Shaping a minibinder for Deinococcus heat shock protein C

The starting design is a 71-residue helical minibinder that lies along the N-terminal stretch of its target, heat shock protein C from Deinococcus.

Target: MTKWPPFLYREQVYDLSHLDGFTCEYLKPAQDGKPAVTYRVFVHFGHHCFTEKKKPGDDPALEYRHVTNRDYRSFDTLRYELSRQLPALVRDLMGRKCFHTGHGNSFTIEVTSREGEQVEYEVYFKPYKEQGSRQLRLIVESAFPRDADRLENRPRTKPVKFEFLLYNTQMNRPVKVQR

Starting design: MKTIVEFIEEYLKKRMKEYADKDNDDVESEESYKENIEKLRELVEKVEGEKREYLKKEVDKLEEQIKKRMQ

The two are predicted to dock like this:
Amino acid sequence: MTKWPPFLYREQVYDLSHLDGFTCEYLKPAQDGKPAVTYRVFVHFGHHCFTEKKKPGDDPALEYRHVTNRDYRSFDTLRYELSRQLPALVRDLMGRKCFHTGHGNSFTIEVTSREGEQVEYEVYFKPYKEQGSRQLRLIVESAFPRDADRLENRPRTKPVKFEFLLYNTQMNRPVKVQR
Amino acid sequence: MKTIVEFIEEYLKKRMKEYADKDNDDVESEESYKENIEKLRELVEKVEGEKREYLKKEVDKLEEQIKKRMQ
């Protein structure tokens, strides 16, 4: 879904249009005798950016159904509020360290506290080509606050530049995991 | 300050303008706009009183405009 309807919980309306899909242009400047390259990418977001796995005892009025995904989730106010920063984070991907998740062609960035010592927010995304148009696309599949209990169990991969992800995706080449 | 009805009206007006813009390149897939319309209908069913029927008609207008844009 690339044009998000609002979510109604009781008498409160949550606008989701900040997660509408948009086209982003990523500039690789001219360097080392190579010309500048601009990648034109359509960015869109999945509902896991503002929902969480349904738990026993969740208010049924928070239920969020996605017609193409058959998993039932609950609308999550904290994820919703944090998701407001997602468009800006995505526009800045050329300046951030990306990490391969080790699964599929899926990648993550970490957003740290102001002091830079604690990861506060994790964003998971997948670059791909649109089947019909062959357009470069980026799906932000999920984003959520970091759970401190999960820090020690997380594998670390070597950082990858976002421009490398775009180049390989354009060339139909998967990016290999580097550990 | 804004009622639920006012919010939905503003949302629908925003979408109508977006799909009326001939220079807008960000056209949804058929599956995507049907999901959007389905969610909007669910939202409008939660509206109480006579404004519900008015908003249902406004959603129908939006769906027709999207269909025209995709053809």
């Amino acid at each position: 879904m690339t044009k998000w309807p609002p979510f109604l919980y009781r008498e409160q309306v949550y606008d989701l249009s900040h997660l509408d899909g948009f086209t982003c242009e990523y500039l690789k400047p001219a360097q080392d005798g190579k010309p500048a390259v601009t990648y034109r990418v359509f960015v869109h977001f999945g509902h896991h950016c503002f929902t969480e796995k349904k738990k026993p005892g969740d208010d049924p009025a928070l239920e969020y159904r996605h017609v193409t995904n058959r998993d039932y989730r609950s609308f999550d106010t904290l994820r919703y509020e944090l998701s407001r920063q997602l468009p800006a984070l995505v526009r800045d991907l050329m300046g951030r360290k990306c990490f391969h998740t080790g699964h599929g062609n899926s990648f993550t960035i970490e957003v740290t506290s102001r002091e830079g010592e604690q990861v506060e927010y994790e964003v998971y995304f997948k670059p791909y080509k649109e089947q019909g148009s062959r357009q470069l696309r980026l799906i932000v599949e999920s984003a959520f606050p970091r759970d401190a209990d999960r820090l020690e169990n997380r594998p670390r991969t070597k950082p990858v530049k976002f421009e490398f992800l775009l180049y390989n995706t354009q060339m139909n080449r998967p990016v290999k995991v580097q550990r | 300050m804004k009622t639920i009805v006012e919010f939905i009206e503003e949302y629908l007006k925003k979408r109508m303008k977006e799909y009326a813009d001939k220079d807008n390149d960000d056209v949804e897939s058929e599956e995507s706009y049907k999901e959007n319309i389905e969610k909007l209908r669910e939202l409008v069913e939660k509206v109480e009183g006579e404004k519900r029927e008015y908003l249902k008609k406004e959603v129908d207008k939006l769906e027709e405009q999207i269909k025209k844009r995709m053809q």

Binder helices 1 and 2 meet the target's Met1 to Pro6 and nearby strand residues Leu8 and Val13, while the loop between those helices reaches target Phe42. All structures and outcomes here are computed, with no experimental testing. Each variant makes substitutions in the running best binder and is compared with it.

1. Binder Ile4, in helix 1, rests against target Leu8, Glu11 and Val13. Is I4V better, worse or a tie? Prediction: better, and it becomes the running best. The smaller valine keeps the same neighbours, so the contacts do not explain the gain.

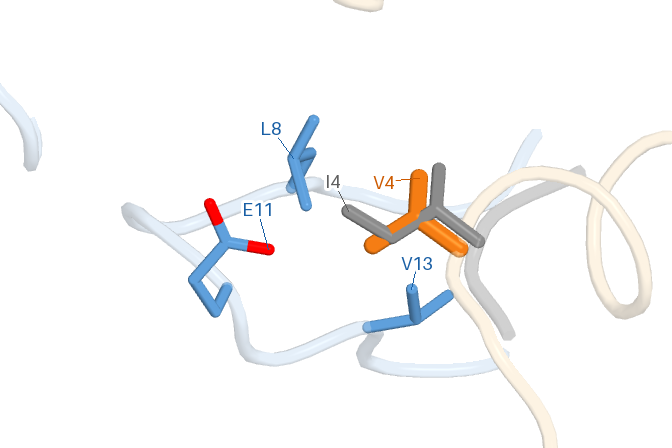
I4V beside target Leu8, Glu11 and Val13, with the old side chain gray, the new one orange and target residues blue. These views use one predicted model apiece and draw its polar contacts as dashes; the text follows the consensus of the predictions, so the two can differ.

2. Binder Arg15 hydrogen-bonds to the target's Trp4 backbone and pairs with its Asp20. Binder Tyr19 grazes target Lys3, Asp26 touches target Phe42, and Glu38 meets target Val67. Do R15Y, Y19K, D26P and E38M together hold the target more firmly? Prediction: no, far less firmly. The modelled placement is too uncertain to assign contacts, and no single substitution can be blamed.

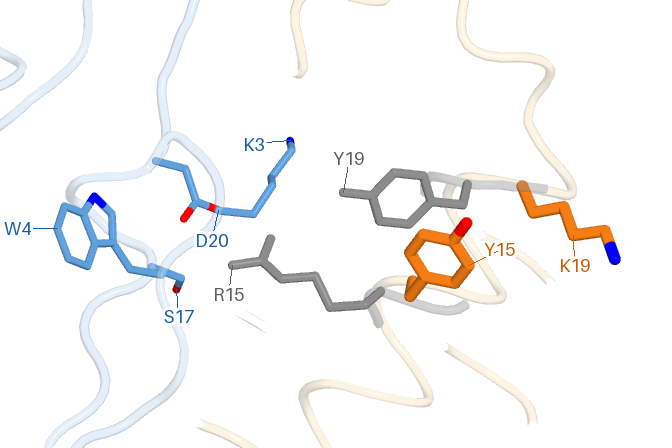
R15Y and Y19K, overlaid near target Lys3, Trp4, Ser17 and Asp20.

3. Binder loop residue Asp26 lies against target Phe42. How does D26N change affinity? Prediction: probably leaves it about unchanged, so the running best stays. Asparagine only brushes target Lys3, Gly21 and Phe42, suggesting that the negative charge matters little here.

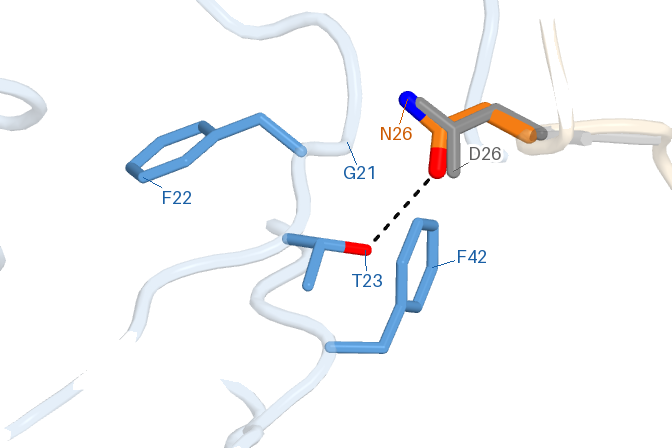
D26N near target Gly21, Phe22, Thr23 and Phe42.

4. Binder Arg15 bonds to target Trp4 and Asp20 but sits near the like charge of target Lys3. What is the binding outcome of R15E? Prediction: impaired binding. Glutamate pairs with that lysine, but gives up arginine's bonds and faces the target's negative Asp20. Binder Tyr11 also loses its hold on target Trp4. The new salt bridge apparently cannot repay these losses.

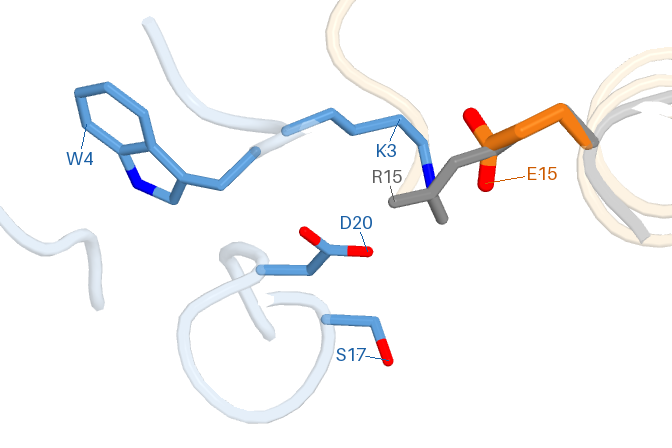
R15E among target Lys3, Trp4, Ser17 and Asp20.

5. Binder Ser32, in helix 2, hydrogen-bonds to the target's Thr2 backbone. Does S32L cost any binding? Prediction: yes, some is lost. Leucine has no hydroxyl to make that bond and merely grazes target Met1. A small polar side chain seems better suited to this stretch of backbone.

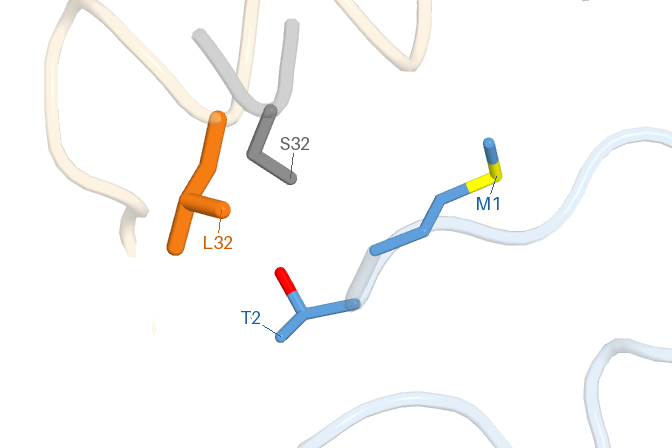
S32L beside target Met1 and Thr2.

6. Binder loop residue Glu28 lies along target Lys3 and hydrogen-bonds to its backbone. Is E28M better, worse or a tie? Prediction: better, and it is carried forward. Methionine keeps the packing without the bond, while binder Ser29 and Glu31 gain hydrogen bonds to target Thr2 and Met1. It may suit lysine's hydrocarbon stem and let the loop settle against the terminus.

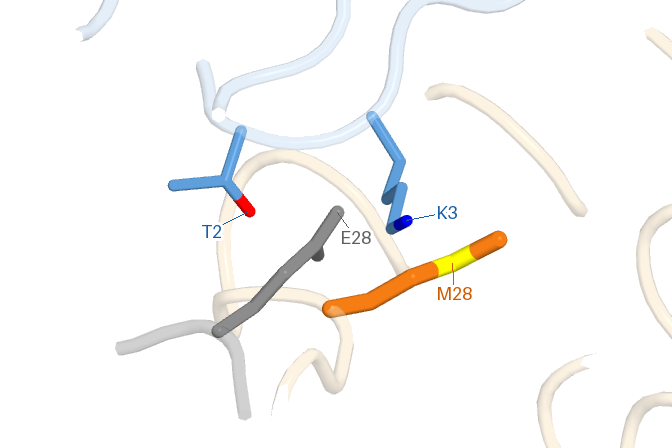
E28M beside target Thr2 and Lys3.

7. Binder Phe7 covers target Pro6, Val13 and Asp15. Binder Ser32 and Asn36 both bond to the target's Lys3 backbone, and Glu35 touches target Met1, Pro5 and Val67. Do F7Y, S32I, E35D and N36I tighten the grip? Prediction: no, they loosen it. Tyrosine adds a hydrogen bond to target Asp15, but the isoleucines replace backbone bonds with packing, and aspartate keeps only target Val67. Those losses may outweigh the gain, though the effects cannot be separated.

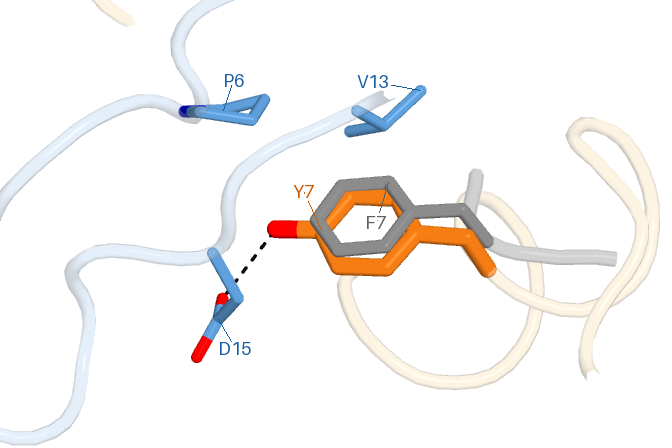
F7Y beside target Pro6, Val13 and Asp15.

8. Binder Glu31, Ser32 and Asn36 hydrogen-bond along the target's Met1 to Lys3, and binder Leu43 touches target Leu8. How do E31T, S32D, N36D and L43M change affinity? Prediction: probably lower it sharply. The binder shifts, and Thr31 has no lasting contact. Its Asp32 pairs with target Arg137, Asp36 bonds to target Thr2 and Lys3, and Met43 extends to target Pro5 and Pro6. These new contacts apparently do not compensate for the disturbed arrangement.

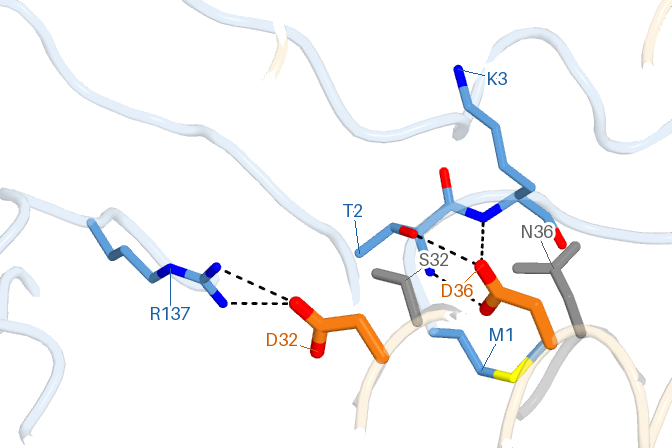
N36D and S32D near target Met1, Thr2, Lys3 and Arg137.

9. Binder Lys39, in helix 2, stretches across target Pro5 and Pro6. What is the binding outcome of K39N? Prediction: severely impaired binding. Asparagine still touches the first proline and bonds to the second's backbone, but contacts around target Met1 rearrange. Lysine's long hydrocarbon stem probably covers the rings better.

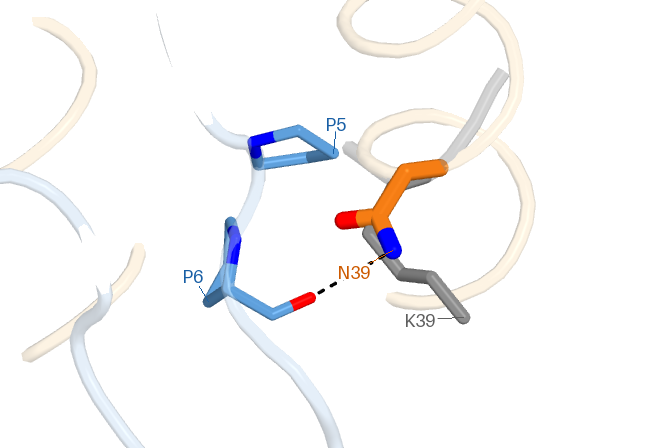
K39N beside target Pro5 and Pro6.

10. Binder Phe7, in helix 1, spans target Pro6, Val13 and Asp15. Does F7N cost any binding? Prediction: yes, binding weakens. Asparagine retains only the valine contact, suggesting that this largely nonpolar patch needs a broad side chain.

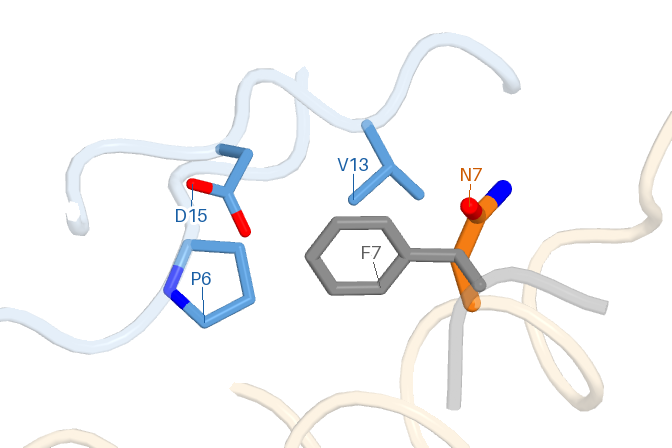
F7N beside target Pro6, Val13 and Asp15.

11. Binder Val4 now skims target Glu11 and Val13, and Asp26 skims target Lys3 and Phe42. Binder Arg52 and Gln65, in helix 3, have no lasting target contact. Is combining V4I, D26N, R52K and Q65L better, worse or a tie? Prediction: better, and all are carried forward. Binder Asn26 hydrogen-bonds to the target's Gly21 backbone and, through its own backbone, to target Lys3. The restored Ile4 only grazes target Val13, and helix 3's new residues stay clear. Loop anchoring may help, but D26N alone was a tie earlier, so credit belongs to the combination.

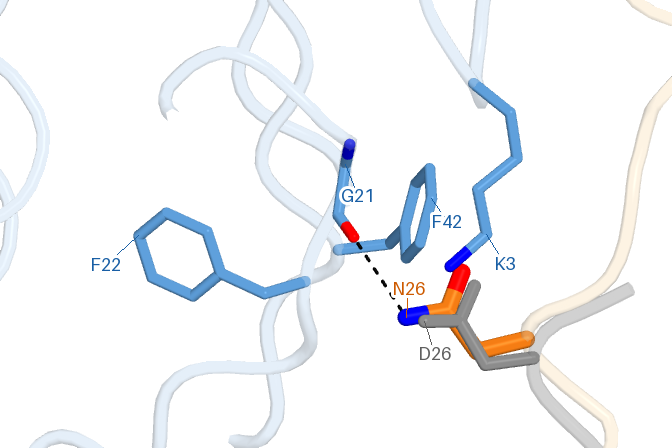
D26N near target Lys3, Gly21, Phe22 and Phe42.

12. Binder Asn36 bonds to the target's Lys3 backbone and leans on its Pro5. Does N36S hold the target more firmly? Prediction: no, much less firmly. Serine keeps the bond but loses the proline contact, and the binder loop loses bonds to target Gly21 and Thr2. Hydrogen bonding alone seems insufficient here.

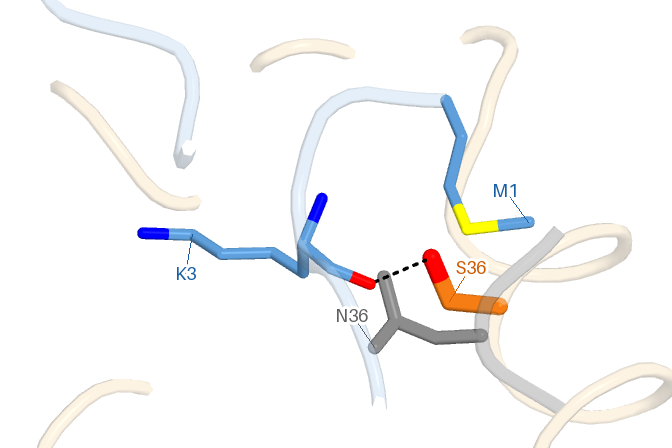
N36S near target Met1 and Lys3.

13. Binder Tyr11, in helix 1, bonds to the target's Trp4 backbone and rests on its Pro6. How does Y11H change affinity? Prediction: probably lowers it greatly. Histidine only brushes target Trp4, Pro6 and Asp15, and is likely too short to do tyrosine's jobs.

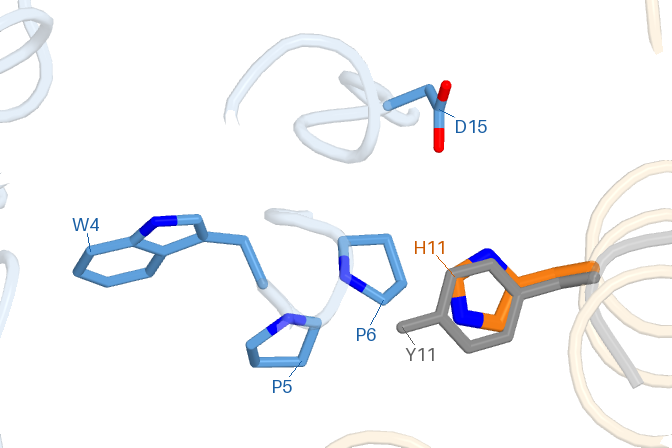
Y11H near target Trp4, Pro5, Pro6 and Asp15.

14. Binder Asn36 still contacts the target's Lys3 backbone and Pro5. What is the binding outcome of N36V? Prediction: impaired binding. Valine keeps the proline contact but cannot make the hydrogen bond. Taken with the serine variant, this suggests the position needs both.

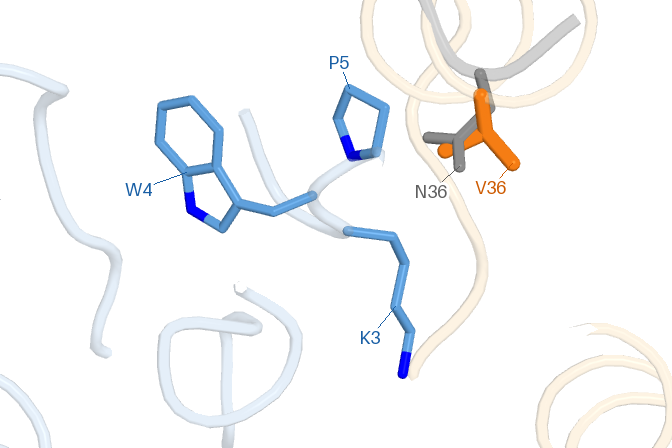
N36V beside target Lys3, Trp4 and Pro5.

15. Binder loop residue Ser29 nestles against target Thr2, bonding to it through its own backbone. Does S29H cost any binding? Prediction: yes, a great deal. Histidine meets target Phe42 instead, and binder Glu31 and Ser32 lose bonds to target His66 and Thr2. The ring may be too bulky for serine's place.

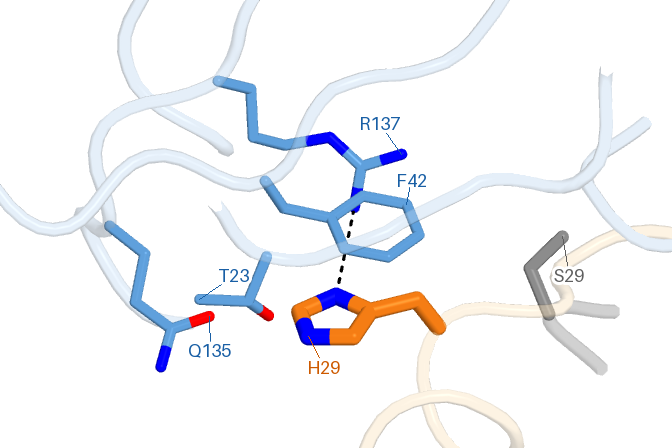
S29H with target Thr23, Phe42, Gln135 and Arg137.

16. Binder Lys14 bonds to target Ser17, Asn26 to target Lys3 and Gly21, and Glu31 to target Met1 and His66, while Met28 lies along target Lys3. Is combining K14T, N26Y, M28Y and E31L better, worse or a tie? Prediction: far worse. The binder shifts and those bonds disappear. Its Thr14 loses touch, Tyr26 meets target Lys3, and Tyr28 and Leu31 only graze target Thr2 and Thr68, respectively. Losing so much polar anchoring together is a plausible cause.

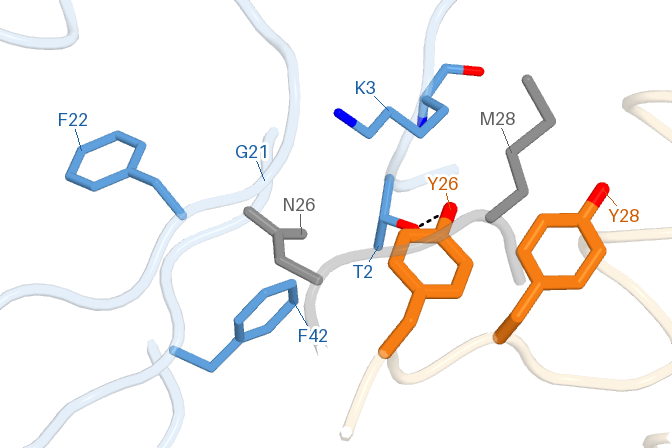
N26Y and M28Y near target Thr2, Lys3, Gly21, Phe22 and Phe42.

The overall best is variant 11, predicted to bind far better than the start, with a confidently modelled interface. It carries D26N, E28M, R52K and Q65L, with position 4 back to isoleucine.

Final design: MKTIVEFIEEYLKKRMKEYADKDNDNVMSEESYKENIEKLRELVEKVEGEKKEYLKKEVDKLEELIKKRMQ

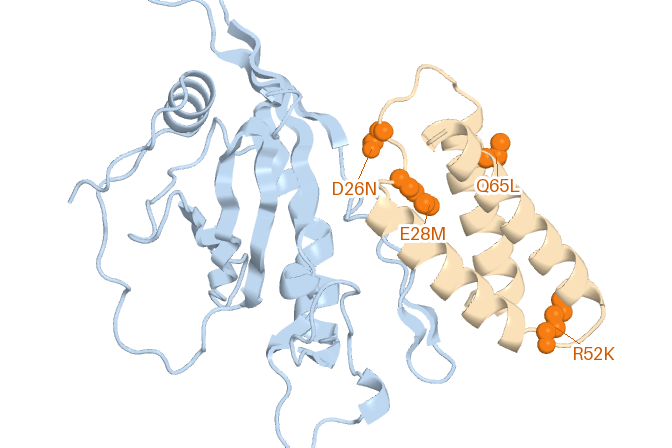
The final complex, with the target pale blue, the binder pale orange and side chains that differ from the start as orange spheres.

For this target, the predictions favor a binder that hydrogen-bonds along the backbone from Met1 to Trp4 while covering Pro5 and Pro6. On binder helix 1, that means a broad ring at 7, tyrosine's reach and hydroxyl at 11, and arginine at 15 to bridge target Trp4 and Asp20. In the loop, they favor methionine at 28 against target Lys3 and a small serine at 29. Helix 2 does best with a small hydrogen-bonding residue at 32, asparagine at 36 to both bond and pack, and a long side chain at 39. Binder Asn26 and Glu31 add polar anchors, though their individual value is unresolved.

The predictions argue against shortening the side chains over the target's prolines, reversing the charge at binder position 15, adding bulk at 29, or trading the hydrogen bonds at 32 and 36 for hydrophobic contact.